# Stepwise substitutions in a nanobody against a Halococcus PemK family protein

The target is a PemK family protein from Halococcus.

Target sequence: MTYQRGDVIWAVDPYRSGSNSRPWVLISNDSLPYADSEYIAMILTTKSHPGNRRLTASDWEYGGSPRTSYISPWTVGTIKHDQTRTVQGRLGVGVVEEVVGELESYIEAEESA

Starting nanobody, numbered sequentially along the chain: QVQLVESGGGLVQAGGSLRLSCAASRSISSFVIMGWYRQAPGKQRELVADIFDNGITNYADSVKGRFTIARDNAKNTAYLQMNSLKPEDTAVYYCNAYDDERDDGELWGQGTQVTVSS

Predicted structure:
């Protein structure tokens, strides 16, 4: 069974060797060509950088962390389901829409009209 | 340098119980997730149970209802209570944690042997 958009999952980082897991929030929808086995996701981090979205308790539908966490909207990767470890919780639709909008603002073509 | 040390393994009859402990050399308050993996000879290491710093737990299907994971931040220790043990639970059990204060974050113990005889 697959995870859903907004789930915060722990999965192997595709940019590191080994079996190290880290947290990701899933942002892709069912139109993704391999949606039954892959996800587009953004990294969660404890590091504050300009542009990172700080998470609060109210951002979580369930789960969470007592430590301050951030979403990095430009740190995006494809996560394969068979590389997932477990689920930490789920973020609300509002914060997911917000960070997806932030990503779009970095990659949208210039609107000349 | 943080170390995780497992204890509580041993030989037990099928149907019996064991409790594994994983003691950290420092505070575990920065450990977002702690968990147990196991590896039988000739097999891949597999996840058994996870516990997050907010108390949420997850279990492999093969152990649901028989194993319970817990963490005690005051004692810097995580526990795996294993009930109704079966011969297929025989493995080396490894404690694992993710410390958000480290560069790569992931920590592993050296393992403790659990052997379940029929």
């Amino acid at each position: 069974m697959t995870y859903q958009r907004g789930d915060v999952i722990w999965a192997v980082d595709p940019y590191r060797s080994g079996s190290n897991s880290r947290p990701w929030v899933l942002i892709s929808n069912d139109s993704l060509p391999y949606a039954d086995s892959e996800y587009i996701a953004m990294i969660l981090t404890t590091k504050s950088h300009p542009g990172n979205r700080r998470l609060t308790a109210s951002d979580w539908e369930y789960g969470g962390s007592p430590r301050t966490s951030y979403i990095s909207p430009w740190t995006v990767g494809t996560i394969k389901h068979d590389q997932t470890r477990t689920v930490q919780g789920r973020l609300g639709v509002g914060v997911v829409e917000e960070v997806v909008g932030e990503l779009e603002s970095y990659i949208e073509a210039e609107e000349s009209a | 340098q943080v170390q995780l040390v497992e204890s509580g393994g041993g030989l037990v009859q099928a149907g019996g119980s064991l409790r594994l402990s994983c003691a950290a050399s420092r505070s575990i308050s920065s450990f977002v997730i702690m968990g147990w993996y196991r590896q039988a000879p000739g097999k891949q290491r597999e996840l058994v149970a996870d516990i997050f710093d907010n108390g949420i737990t997850n279990y492999a299907d093969s152990v649901k209802g028989r194993f319970t994971i817990a963490r005690d931040n005051a004692k810097n220790t995580a526990y795996l209570q294993m009930n109704s043990l079966k011969p297929e639970d025989t493995a080396v059990y490894y404690c694992n944690a993710y410390d958000d204060e480290r560069d790569d974050g992931e920590l592993w113990g050296q393992g403790t042997q659990v052997t379940v005889s029929s």

All structures and binding outcomes here are computed predictions, not measurements.

## Step 1: D53->S/D104->E

D53->S/D104->E is predicted to be advantageous and becomes the best design so far. The starting nanobody has no reliable modelled placement, whereas this variant docks with S53, in CDR2, against target P66. E104, in CDR3, finds no consistent partner. Removing a charge beside the nonpolar proline ring may help, although neither substitution is tested alone.

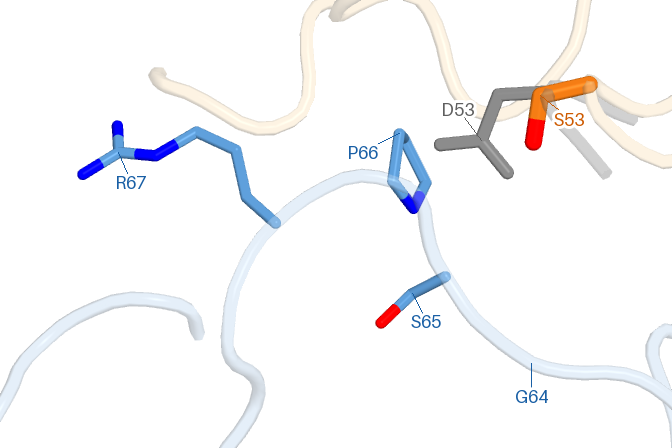
D53->S near target G64, S65, P66 and R67, with the old side chain gray, the new one orange and target residues blue. Each close-up shows one of several predicted models, with close polar atoms joined by dashes; only those that persist from model to model count as bonds in the text.

## Step 2: S53->D/D100->E/D103->P/E106->D

The calculation disfavors S53->D/D100->E/D103->P/E106->D, so it is dropped. Before the change, D100 hydrogen-bonds with target T46 and R67, while D103 and E106 form salt bridges to target R22 and R85, respectively. Afterwards the binding mode is uncertain. Proline removes a charge and the other CDR3 changes alter a carboxylate's reach, but the returning D53 could also be responsible.

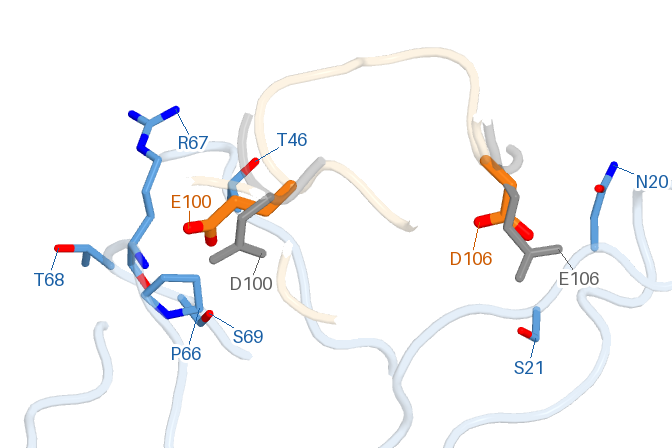
D100->E and E106->D near target N20, S21, T46 and R67, with the variant laid onto the earlier pose.

## Step 3: V32->G/Y98->N

V32->G/Y98->N is expected to reduce affinity sharply and is rejected. V32 in CDR1 and Y98 in CDR3 both rest against target W10, with V32 also reaching target P66. The variant cannot be placed reliably, plausibly because glycine and asparagine offer little nonpolar surface to cover the indole.

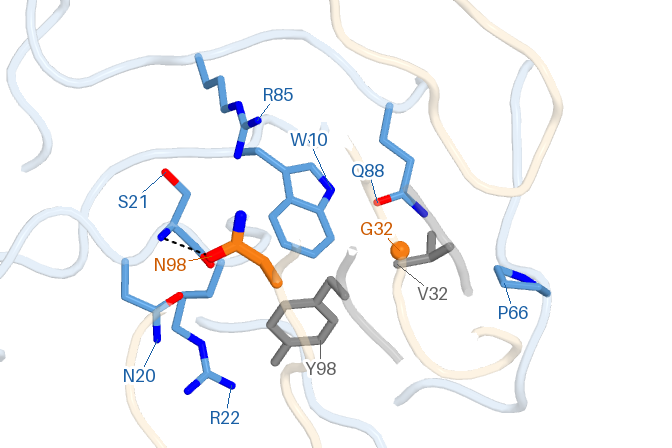
Y98->N and V32->G near target W10, P66, R85 and Q88.

## Step 4: N58->R/D100->W

N58->R/D100->W is predicted to stabilize the complex and is kept. In CDR2, R58 hydrogen-bonds to target T86, which asparagine simply lay against. W100 trades the aspartate's hydrogen bonds for broad contact with target W10, P23, L44, S65, P66, R67, S69 and Q88, a partly nonpolar patch suited to a large ring. The nanobody also shifts, gaining a bond from S29 to target R67 and losing one from Y37 to target R85.

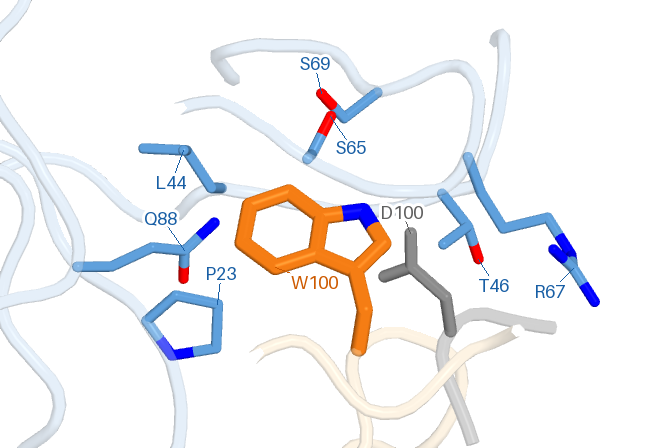
D100->W among target P23, L44, T46, S65, R67, S69 and Q88.

## Step 5: N54->D/W100->D

N54->D/W100->D scores above the best design so far and replaces it. D100 retains only target W10 from the tryptophan's patch, and D54 in CDR2 has no persistent contact where asparagine grazed target G63. S53 regains target P66, but S29 loses its bond to target R67. These contacts do not explain the gain.

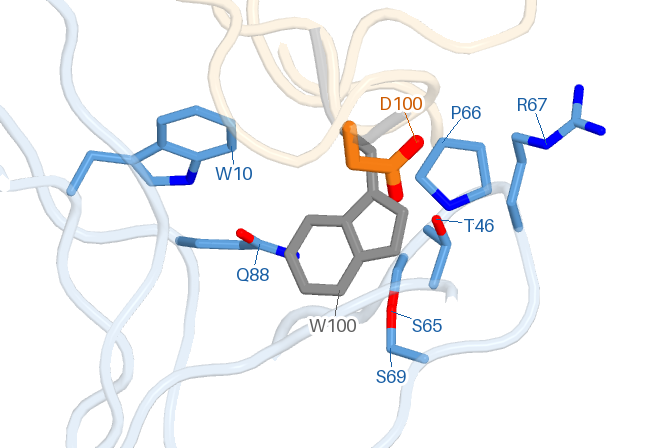
W100->D near target W10, T46, S65, P66 and R67.

## Step 6: V32->H/D103->F

V32->H/D103->F is predicted to be highly damaging and is discarded, with no dependable pose. V32 fits against target W10, P66 and Q88, where a larger, more polar histidine may be hard to accommodate. D103 only skims target R22, T45, T46 and K47, a polar area that may offer phenylalanine little.

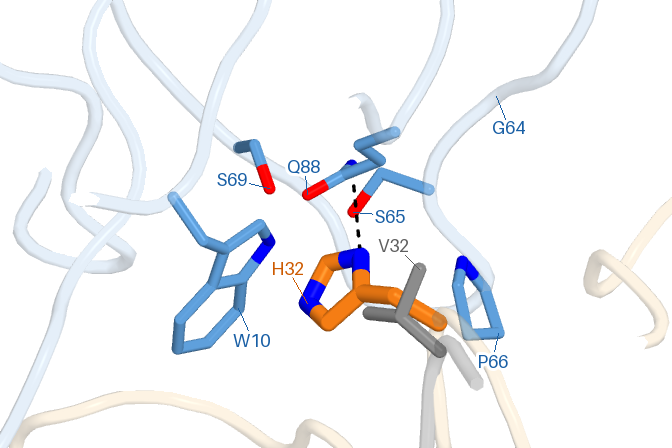
V32->H near target W10, P66 and Q88.

## Step 7: I33->V/S53->A/D103->K/G105->L

I33->V/S53->A/D103->K/G105->L is predicted to be tolerated but brings no clear gain, so it is not adopted. A53 lies against target G64 as well as P66, while positions 33, 103 and 105 remain peripheral. F52 and D54 gain contact with target Y62, perhaps offsetting the loss of R58's hydrogen bonds to target T86 and V87.

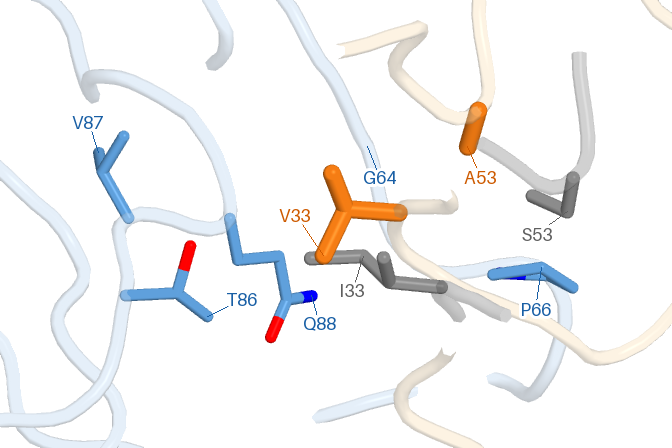
S53->A and I33->V near target G64, P66, T86 and V87.

## Step 8: E101->Y/D103->S

E101->Y/D103->S scores far below the best design so far and is set aside. E101 in CDR3 forms a salt bridge with target R67; tyrosine still touches that arginine but cannot pair with its charge. Position 103 is marginal before and after, making the missing salt bridge the likelier cause, though backbone bonds to target V87 and N20 also disappear.

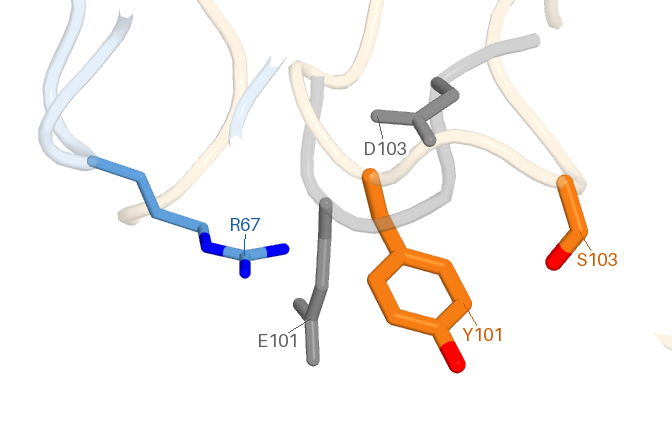
D103->S and E101->Y with target R67, the old binder laid onto the new pose.

## Step 9: Y98->K/D103->L

Y98->K/D103->L is strongly disfavored by the calculation and goes no further. Y98 covers target W10, R85 and T86, while D103 contributes little contact. The variant's pose is unresolved, perhaps because lysine removes the aromatic face and brings positive charge near target R85.

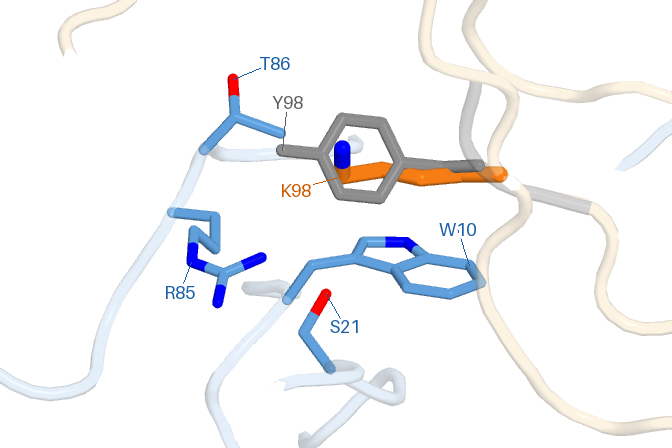
Y98->K near target W10, S21, R85 and T86.

## Step 10: I33->L/E104->D

I33->L/E104->D is predicted to destabilize the complex markedly and is not retained. Leucine, like isoleucine, only brushes target T86 and V87. The backbone hydrogen bonds from E104 and E106 to target N20 both vanish, suggesting that this part of CDR3 sits differently. The contacts only partly account for so large a penalty from conservative substitutions.

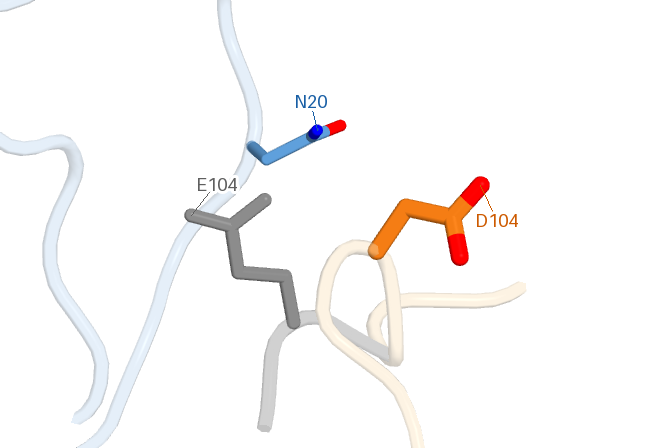
E104->D beside target N20, with the old binder laid onto the new pose.

## Step 11: I56->V/Y98->F/D100->W/D103->S

I56->V/Y98->F/D100->W/D103->S is expected to enhance affinity and becomes the best design so far. F98 keeps the tyrosine's contacts with target W10, R85 and T86, so the hydroxyl appears dispensable. W100 again spreads from target W10 across P23, L44, T46, P66 and R67, and now hydrogen-bonds to target S65. V56 stays clear of the target and S103 is marginal. Tryptophan is the most visible change, but its contribution is not isolated.

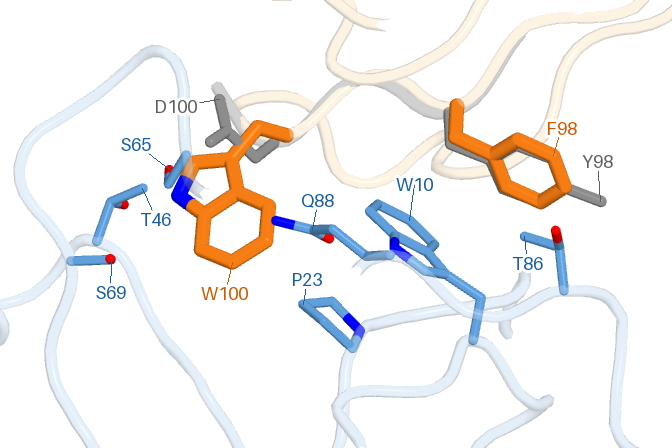
D100->W and Y98->F near target W10, P23, T46, S65 and T86.

## Step 12: R58->N/N96->Y

With R58->N/N96->Y, predicted affinity falls steeply, and the pair is rejected. R58 donates hydrogen bonds to target T86 and the backbone of target V87, which the shorter asparagine may not reach. N96 in CDR3 grazes target R85, where tyrosine could crowd the interface. No reliable pose emerges to distinguish these explanations.

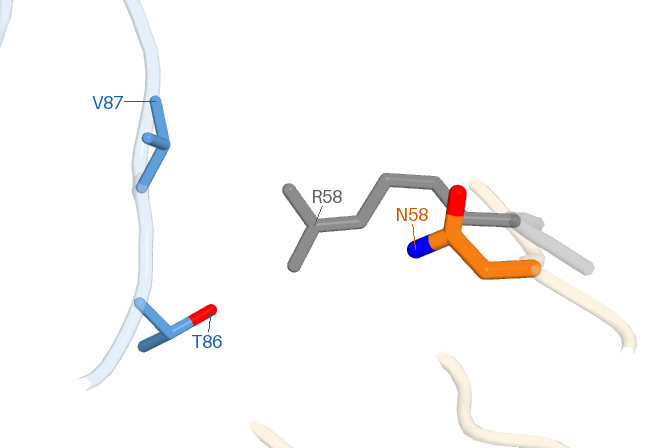
R58->N near target T86 and V87.

## Step 13: S30->Q/W100->K

The calculation finds S30->Q/W100->K severely damaging, so neither is carried forward. Position 30 in CDR1 remains at the edge of target P66 and R67. K100, however, reduces the tryptophan's extensive contacts to glancing ones with target W10 and R67. Lost surface coverage and repulsion from that arginine are both plausible causes.

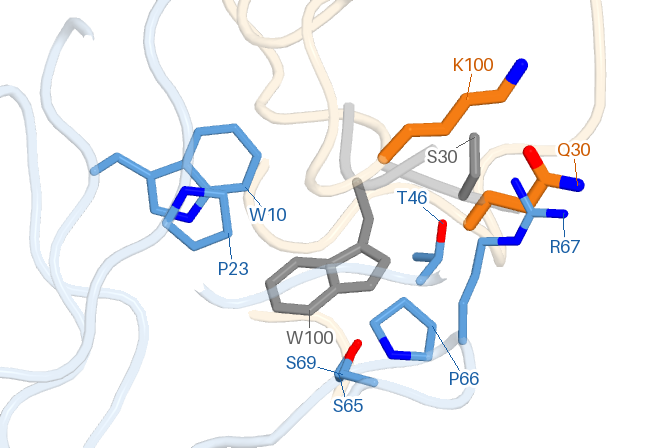
W100->K and S30->Q near target W10, P23, S65, P66 and R67.

## Step 14: S53->D/W100->D

S53->D/W100->D scores below the best design so far, which stays in place. D53 still meets target P66, but puts a charge against its ring. D100 keeps only a hydrogen bond to target S65, and V32 loses target W10. W100->D was part of a gain in step 5, so its effect may depend on the surrounding residues, or D53 may carry the penalty.

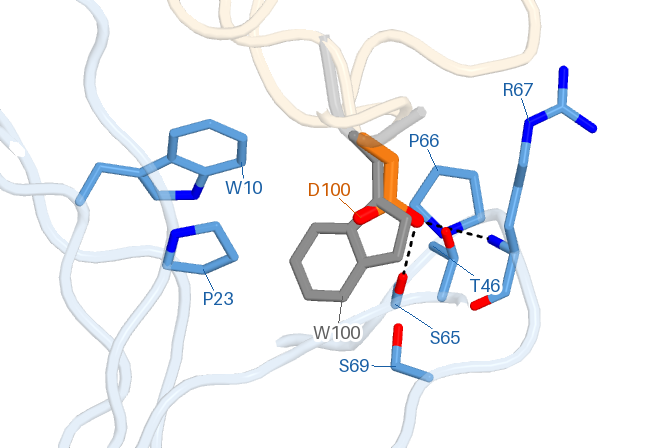
W100->D near target W10, P23, T46, S65, P66 and R67.

## Step 15: F52->Y/S53->N

F52->Y/S53->N is expected to reduce affinity and is dropped. Y52 in CDR2 preserves contact with target Q88 and adds a hydrogen bond to the backbone of target V87. R58 loses its own bond to that backbone, so the hydroxyl may merely displace an existing partner. N53 stays against target P66, where its amide gains nothing evident.

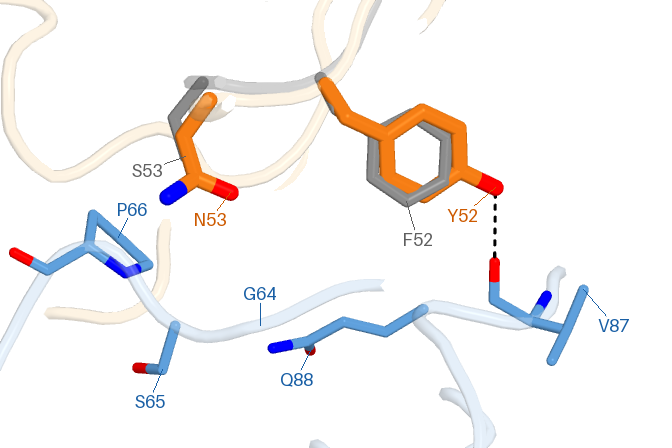
F52->Y and S53->N near target P66, V87 and Q88.

## Step 16: I33->R/S53->I

I33->R/S53->I is favored by the calculation and is kept. In CDR1, R33 turns a marginal position into one that hydrogen-bonds to target T86 and lies along target V87. I53 extends serine's contact with target P66 to G63 and G64, whose lack of side chains may leave room for a branched hydrophobe. The pose shifts: F52 gains target Y62 and G63, V32 leaves target W10 and P66, and R58 releases target T86.

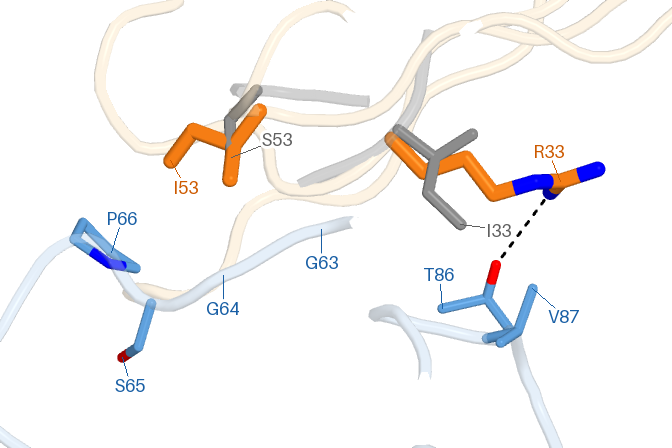
S53->I and I33->R near target G63, G64, P66, T86 and V87, with the old binder laid onto the new pose.

## The resulting design

The step 16 design is the best overall, combining steps 1, 4, 5, 11 and 16. It scores far above the start, and its interface is predicted with confidence.

Final sequence: QVQLVESGGGLVQAGGSLRLSCAASRSISSFVRMGWYRQAPGKQRELVADIFIDGVTRYADSVKGRFTIARDNAKNTAYLQMNSLKPEDTAVYYCNAFDWERSEGELWGQGTQVTVSS

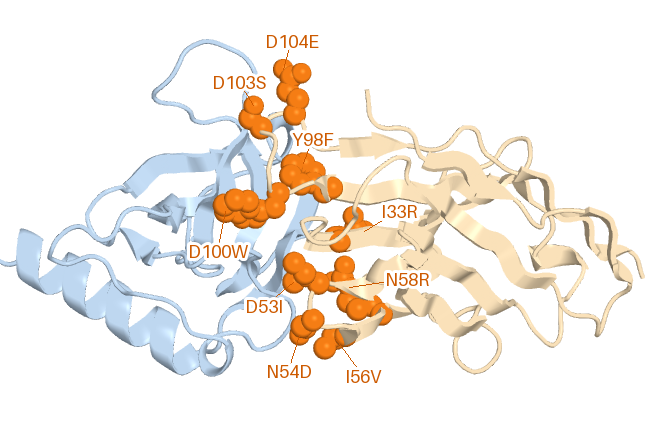
The whole final complex, with the target pale blue, the binder pale orange and side chains that differ from the start as orange spheres.

## What this target wants from a binder

The predictions favor aromatic cover for target W10, supplied by binder F98 and W100, with the tryptophan also spanning target T46, S65, P66 and R67. Beside it, they favor acidic E101 paired with target R67. Further along CDR3, binder S103 hydrogen-bonds to target N20 and S21, and E104 to target S19.

The target loop from Y62 to P66 appears to suit nonpolar binder residues F52, I53 and V56, supplemented by hydrogen bonds from D54 to the target G63 backbone and from R58 to target Y62. Along the target's T86 to Q88 strand, the models favor a long hydrogen-bond donor at binder position 33 and a compact valine at 32.

The calculations argue against lysine at binder positions 98 or 100, against losing the ring at 98 or the charge at 101, and against aspartate or asparagine at 53. Variants with glycine or histidine at 32, tyrosine at 52, or shorter side chains at 58 or 104 also score lower. Because every substitution comes with others, these preferences are inferences from combinations.